Redesigning a minibinder against dephospho-CoA kinase

The target was dephospho-CoA kinase from unclassified Elusimicrobiota.

Target sequence: MRIIGLTGGIASGKSLVLNEFQRVGISIISADAIAREIFYKKDVLIEVKKIFGTVDRNRIANIIFSNSKKKKLLEKIIHPKVVFELRKQIDKLRKRKLKIVIVDIPLLYEVGLEYLFNKIIVVNCSKEQQIERLIKRDKISIKEALKKIKSQITLSNKINKADYVIDNKDTKSKIKKEVKKILDKIL

Starting minibinder: MTAAERRRRFGRNFRRASRAAGLTSEQERRAYRRANAIMRSASFAGLDDGFDVSLEQIRAFLRQFVQ

The predicted pose of the binder on its target:
Amino acid sequence: MRIIGLTGGIASGKSLVLNEFQRVGISIISADAIAREIFYKKDVLIEVKKIFGTVDRNRIANIIFSNSKKKKLLEKIIHPKVVFELRKQIDKLRKRKLKIVIVDIPLLYEVGLEYLFNKIIVVNCSKEQQIERLIKRDKISIKEALKKIKSQITLSNKINKADYVIDNKDTKSKIKKEVKKILDKIL
Amino acid sequence: MTAAERRRRFGRNFRRASRAAGLTSEQERRAYRRANAIMRSASFAGLDDGFDVSLEQIRAFLRQFVQ
């Protein structure tokens, strides 16, 4: 079974690509959904309460925003459990003799999880499309959208490391064609 | 409050706090990059990627970028 990581830049339109993979019957695992489920496990909540004095996610998010030590403590609890659950879900799909699984993991490169995947897909779009989508999504100025784009690990750096690039610069029909082309190469 | 409303509020508060702290454009850009990295890593730690960060916490964060 091929284990494929999927990531992209801010507002790159990754959800459109994921929807197309799902439409053609490809199994998707969401890493962020796993992390949310892990957070609410009994053993995790006990440890979280010890470190933070609360289990309120918003209060914890505010604490880790300015406290890197406590951020690292939370990550030491959560990240190993997320990786374990990812491997468990992948193994379950392998036992079902599936040929491919897509793991949706927005922070693939940022958290150093490249080693989990046989191939990595990066969803690309133009800077103009990122700006347009950010303005509509966040209801912000063009100046603010440009600051957000400039403040991230560049999409070009991710593309240089990727095995495949899906260009979300065009219509839905081109996304269908790009997805099929990749599946023909992987399968 | 929606994730989009939280992100807009964060952007406004971050710009406001940056100006009040006297950050240059380059300091603000570096600070915003790091803030974005923290917020995105929070989702992989089981928190929301658009969580509501208080203005006080943004000010506290920005102190590390002011000499």
């Amino acid at each position: 079974m091929r284990i494929i990581g999927l990531t992209g830049g801010i507002a790159s339109g990754k959800s459109l690509v994921l929807n197309e993979f799902q439409r053609v019957g490809i199994s998707i695992i969401s890493a962020d959904a796993i992390a949310r489920e892990i957070f609410y496990k009994k053993d995790v909540l006990i440890e979280v309460k010890k470190i933070f004095g609360t289990v309120d996610r918003n209060r914890i998010a505010n604490i880790i925003f300015s406290n890197s030590k406590k951020k690292k403590l939370l990550e030491k609890i959560i990240h190993p459990k997320v990786v374990f659950e990812l491997r468990k879900q992948i193994d379950k799909l392998r036992k079902r003799k599936l040929k491919i699984v897509i793991v949706d993991i927005p922070l693939l490169y940022e958290v150093g999880l490249e080693y989990l995947f046989n191939k990595i897909i990066v969803v690309n779009c133009s800077k103009e499309q990122q700006i347009e989508r950010l303005i509509k999504r966040d209801k912000i100025s063009i100046k603010e959208a440009l600051k957000k784009i400039k403040s991230q690990i560049t999409l070009s750096n991710k593309i240089n490391k990727a095995d495949y690039v899906i260009d979300n610069k065009d219509t839905k029909s081109k996304i269908k064609k790009e997805v099929k082309k990749i599946l023909d190469k992987i399968l | 409050m929606t994730a989009a409303e939280r992100r807009r509020r964060f952007g406004r508060n971050f710009r406001r706090a940056s100006r009040a702290a006297g950050l240059t454009s380059e300091q603000e850009r570096r600070a915003y990059r790091r803030a974005n990295a923290i917020m995105r890593s929070a989702s992989f730690a089981g928190l929301d990627d658009g969580f509501d960060v208080s203005l006080e916490q943004i000010r506290a964060f920005l102190r590390q970028f002011v000499q």

All structures and binding effects described here were predicted by computer, not measured.

The first round combined Y32F, G46D and V53L, and scored far below the starting design. Binder Tyr32 had rested against target Lys147, Lys148 and Ser151, the Gly46 backbone had hydrogen-bonded to target Arg57, and Val53 had touched target Phe65. The variant had no reliable pose, so its contacts could not explain the drop. The starting sequence remained the working design.

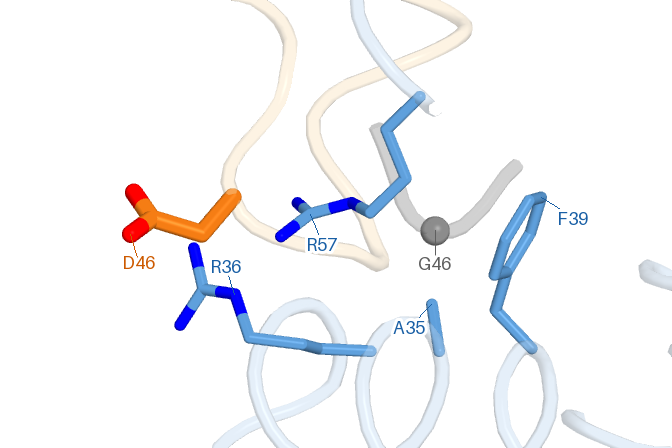
G46D laid onto the earlier design's pose near target Arg36, Phe39 and Arg57, with the old side chain gray, the new one orange and target residues blue. Throughout, dashed lines are the polar contacts of just the one model drawn; the description keeps to bonds found in a majority of the models.

A4Q, R15K and F44R together scored below the working design, again with an uncertain pose. Binder Ala4 had been peripheral, while Arg15 had formed a salt bridge with target Glu144. Phe44, in the binder's second helix, had sat in a largely hydrophobic pocket of target Ala31, His79, Val82, Ile105, Val111 and Leu113, probably a poor home for a charge.

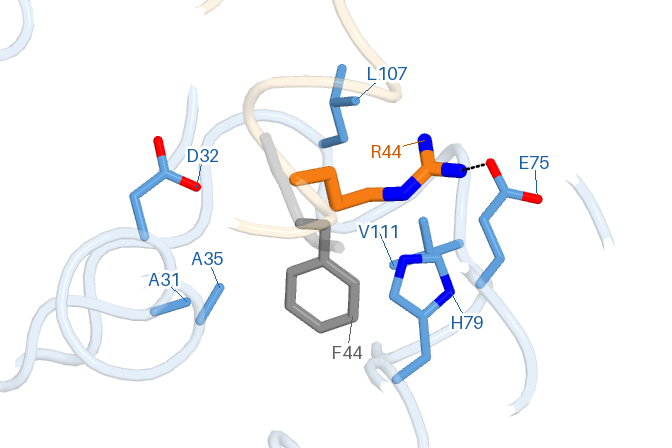
F44R with target Ala31, His79, Leu107 and Val111.

Next came R8S, S43Y and F51I, which also scored below the working design. Binder Arg8 had leaned on target Asp138 and Lys139, Ser43 had grazed Asp32 and Ala35, and Phe51 had touched Ala61. With no trustworthy model of the complex, the cause stayed open.

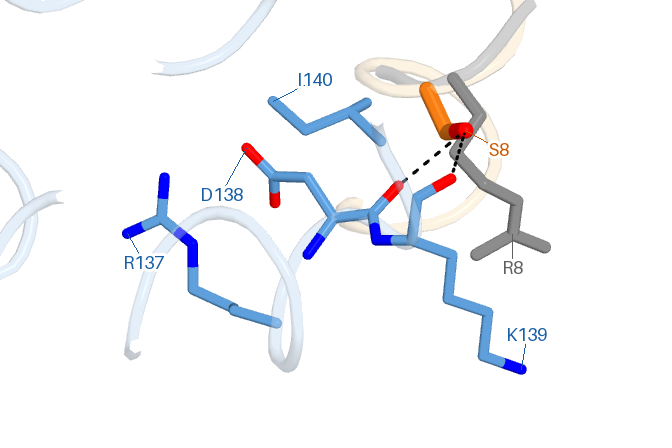
R8S with target Arg137, Asp138, Lys139 and Ile140.

F61E alone scored below the working design. Phe61, in the third helix, was among the binder residues gathered around target Phe65. The new pose was uncertain, but a carboxylate is likely a poor replacement for a ring against that aromatic side chain.

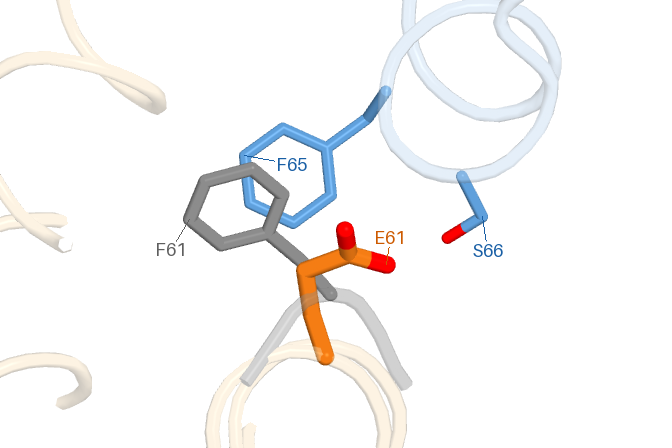
F61E with target Phe65 and Ser66.

With F44E, the design scored far below the working design and could not be placed reliably on the target. This time the change at binder position 44 stood alone, suggesting that the hydrophobic pocket needed its ring, tolerated charge badly, or both.

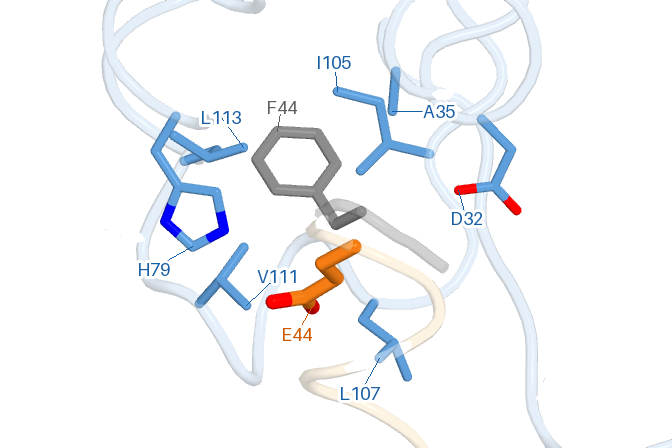
F44E with target His79, Ile105, Val111 and Leu113.

A45L scored above the working design and was adopted. At the end of the second helix, alanine had reached only target Leu74, whereas leucine also met Glu75 and His79. Binder Phe44 picked up target Leu107, although Leu47 lost Leu74. The larger nonpolar side chain appeared to fill spare room beside the pocket.

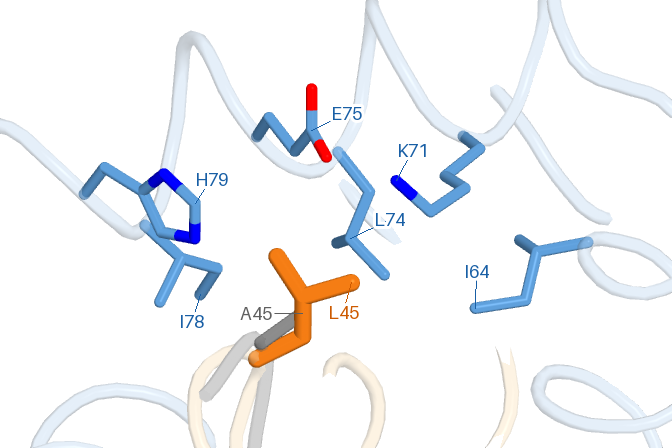
A45L with target Leu74, Glu75 and His79.

The combination of R8S, I38M and F44L scored below this new working design. Binder Ser8 hydrogen-bonded to the backbone of target Asp138 and Lys139, and Met38 kept isoleucine's contacts with Phe65 and Lys71. Leu44, however, held only Ala31 and Val111 of the target pocket. That looked like the main cost, hinting that hydrophobicity without phenylalanine's size and shape was insufficient.

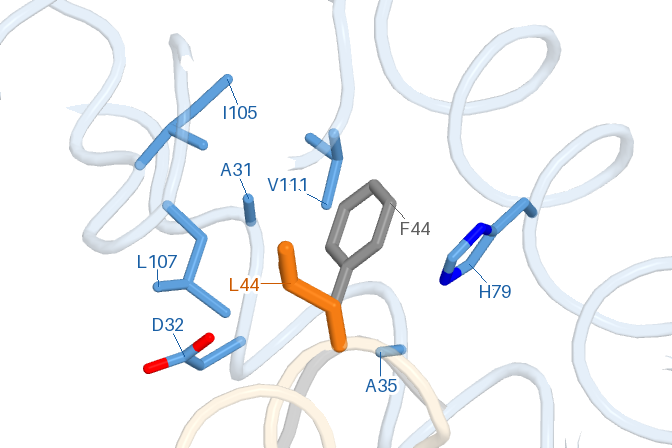
F44L with target Ala31, His79, Ile105 and Val111.

Changing a first-helix residue by F10H gave a design that scored below the working design. Histidine still lay against target Phe65, so no lost contact accounted for it. Its smaller, more polar ring may simply have been a less suitable partner.

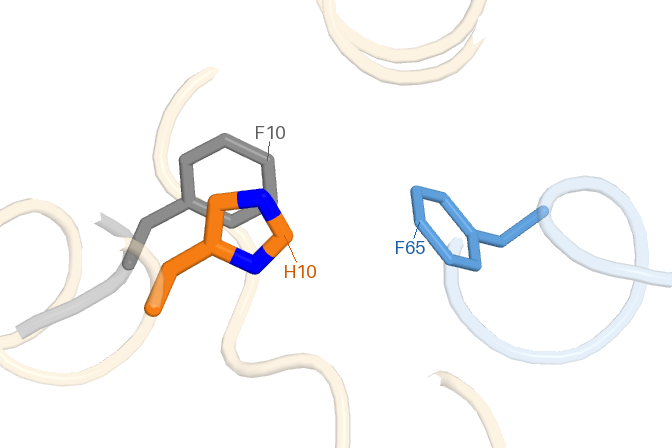
F10H with target Phe65.

R33I, S43K and Q57R scored above the working design, and all were kept. Binder Ile33 extended arginine's contact with target Ser151 to Lys147 and Lys150, while removing a positive charge near those lysines. Lys43 stayed against target Asp32 but lacked serine's hydrogen bond. The binder's new Arg57 preserved glutamine's contact with target Asn62 and hydrogen bond to Ser66, and added Ile63. Any of these could have contributed.

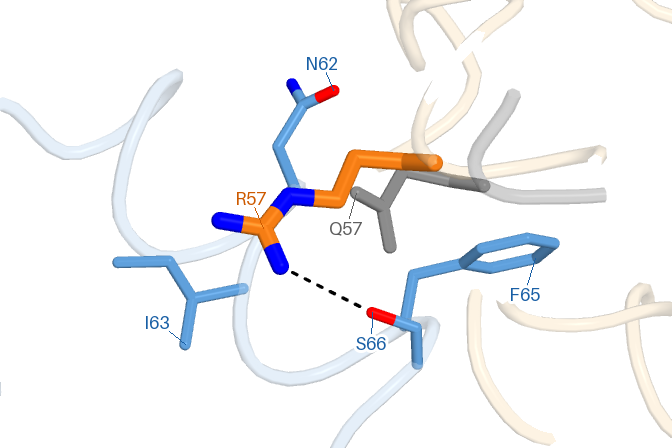
Q57R with target Asn62, Ile63, Phe65 and Ser66.

The reversal L45A scored far below the working design. Alanine again touched only target Leu74, giving up Glu75 and His79, and a salt bridge gained between binder Asp48 and target Arg36 did not compensate. Leucine had now been favored over alanine in two backgrounds, and it stayed.

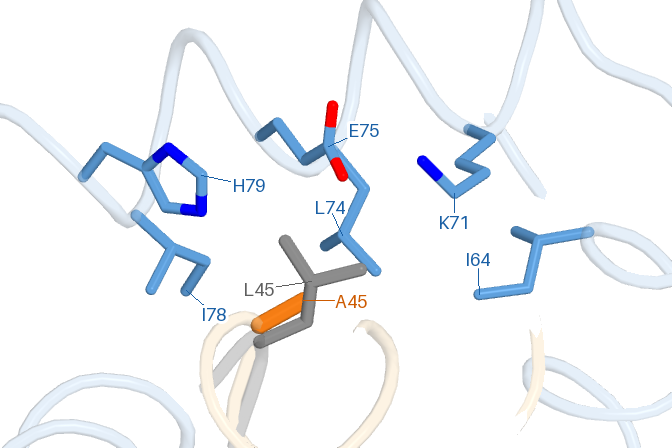
L45A with target Leu74, Glu75 and His79.

A round of N36M, V53L and R57N also scored far below the working design. Binder Met36 lost asparagine's hydrogen bond to target Lys148, while Leu53 kept the same neighbors as valine. The shorter Asn57 hydrogen-bonded to target Asn62 but no longer reached Ile63 or Ser66, and the backbone bond from binder Ser54 to Asn62 disappeared. The lost polar links were a plausible cause.

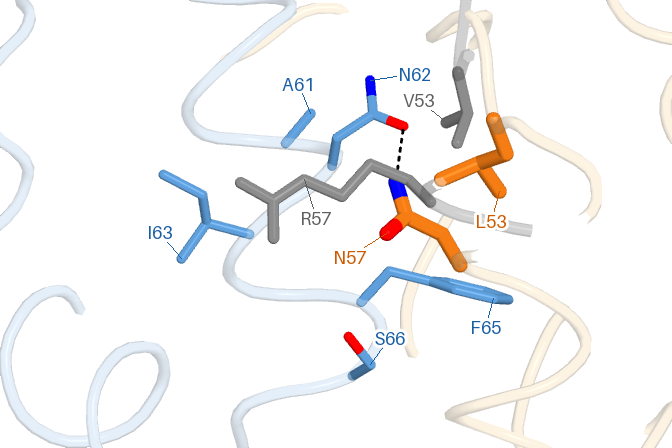
R57N and V53L with target Asn62, Ile63, Phe65 and Ser66.

When G11D, V53I and A60L went in together, the result scored above the working design and replaced it. Where binder Gly11 had hardly met the target, aspartate formed a salt bridge with Lys148, suiting that lysine-rich helix. Ile53, in the loop before the third helix, added target Ala61 to Asn62 and Phe65. Leu60 settled against target Ser66, which alanine had only brushed. Each added contact, so the credit could not be divided.

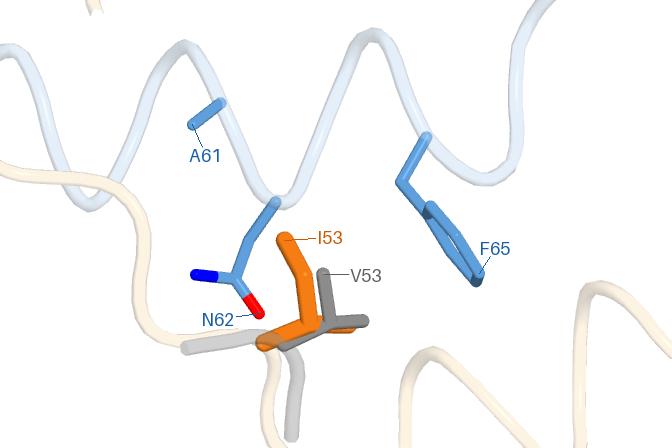
V53I with target Ala61, Asn62 and Phe65.

K43H, F44G and R57L scored far below the working design. Binder His43 drew away from target Asp32, Gly44 left the pocket essentially empty, and Leu57 touched target Phe65 but lost Ile63 and the Ser66 hydrogen bond. Binder Arg7 also lost its salt bridge to target Asp138. Given the earlier results at position 44, the vacant pocket probably mattered.

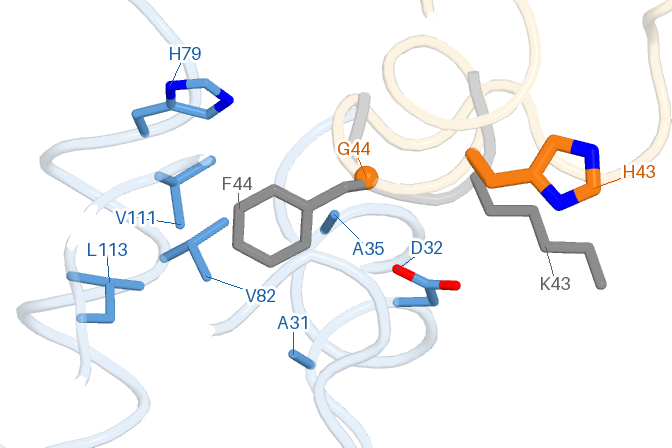
F44G and K43H with target Asp32, His79, Val82 and Val111.

R29K, M39A and D52N scored above the working design and were carried forward. Binder Lys29, like arginine, lay against target Lys147 and near the like charge of Lys150. Ala39 gave up methionine's contact with target Phe65. Asn52 kept a backbone hydrogen bond to target Asn62, and both packed against and hydrogen-bonded to Asn58, which aspartate had bonded through the backbone. Binder Phe44 regained target Ile105, but Asp49 lost a salt bridge to target Arg57. These mixed changes did not clearly explain the gain.

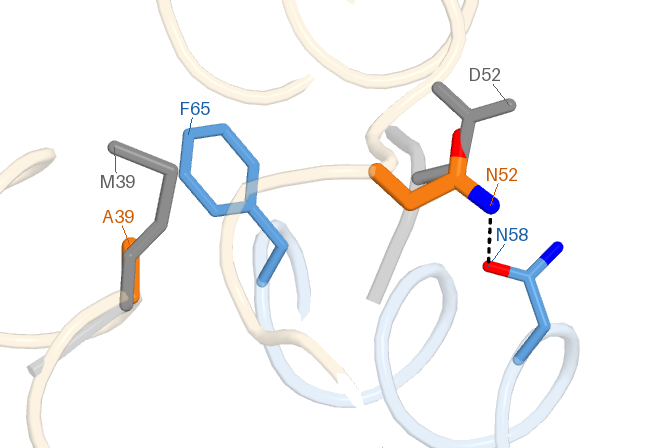
D52N and M39A with target Asn58 and Phe65.

The variant carrying A37Y, L45M and I53L scored far below the working design. Binder Tyr37 met target Glu110 instead of Ser151, Met45 traded His79 for Ile78, and Leu53 lost Ala61. The salt bridge from binder Arg7 broke as well. Even swaps among similar hydrophobic residues may have spoiled the fit, though none was tested alone.

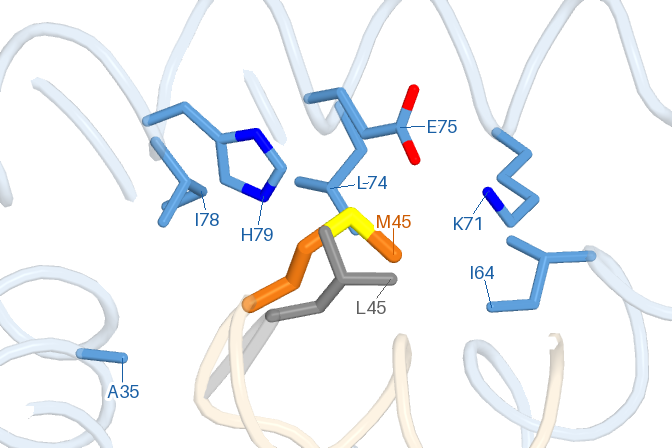
L45M with target Leu74, Glu75, Ile78 and His79.

R7N, F51E and R57M likewise scored far below the working design. Binder Asn7 replaced the salt bridge to target Asp138 with a hydrogen bond, and Met57 retained Asn62 but lost Ile63 and Ser66. Position 51 had no lasting target contact before or after. Removing both arginines' polar interactions offered a reasonable explanation.

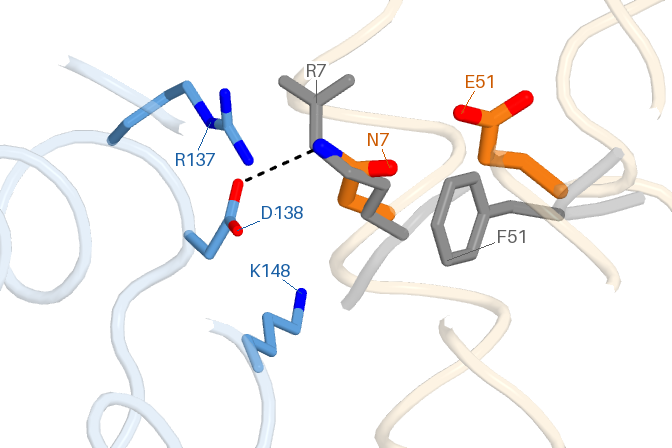
R7N and F51E with target Arg137, Asp138 and Lys148.

With I33F, K43R and R57W, the design scored below the working design. Binder Phe33 left target Lys147 and Lys150 for Ser151 and Gln152, while Arg43 stayed on Asp32. Trp57 kept its predecessor's neighbors, with a backbone hydrogen bond to target Ser66. Binder Arg7 again lost Asp138, so the cost may have arisen partly away from the substitutions.

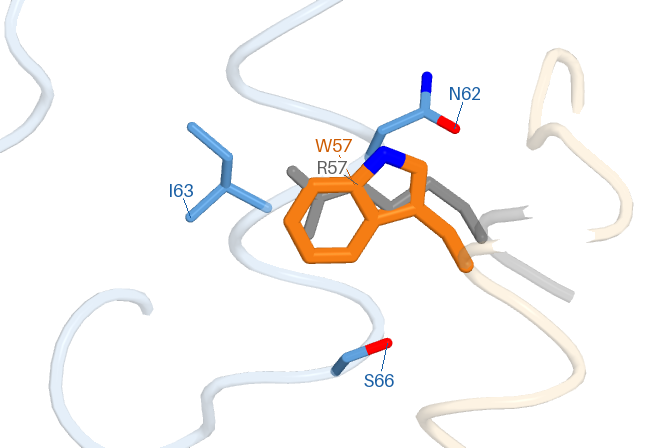
R57W with target Asn62, Ile63 and Ser66.

The best design was therefore the one combining G11D, R29K, R33I, M39A, S43K, A45L, D52N, V53I, Q57R and A60L. It scored far above the start, with a confidently predicted interface.

Final sequence: MTAAERRRRFDRNFRRASRAAGLTSEQEKRAYIRANAIARSAKFLGLDDGFNISLERIRLFLRQFVQ

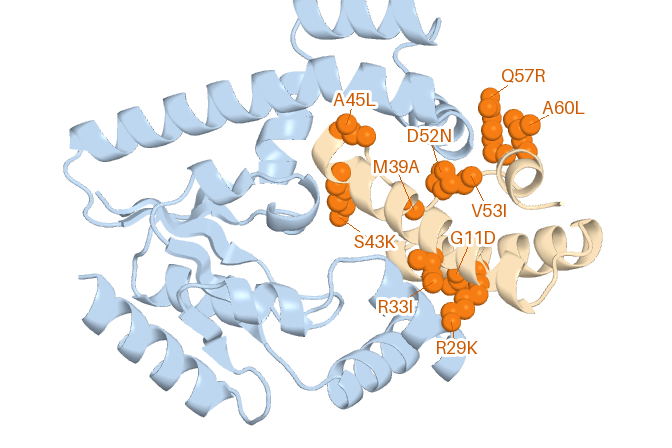
The final complex, with the target pale blue, the binder pale orange and the side chains that differ from the start as orange spheres.

Against this target, the predictions favored phenylalanine at binder position 44, filling the pocket around target His79, Val82 and Val111, with leucine beside it at 45. Charged or smaller residues at 44 and alanine at 45 were the clearest things to avoid. Around target Phe65, they favored nonpolar company: phenylalanine at binder positions 10 and 61, where more polar replacements scored lower, and isoleucine at 38 and 53. Leucine at 53 appeared only in designs that fell far behind, though always with other substitutions.

The evidence for the polar contacts came from combined changes and was less certain. It favored a long hydrogen-bonding side chain, arginine, at binder position 57 to reach target Ile63 and Ser66, and a loop able to bond to Asn58 and Asn62. It also favored complementary charges, with binder Arg7 facing target Asp138 and Asp11 facing Lys148, and isoleucine at binder position 33 lying along target Lys147 and Lys150.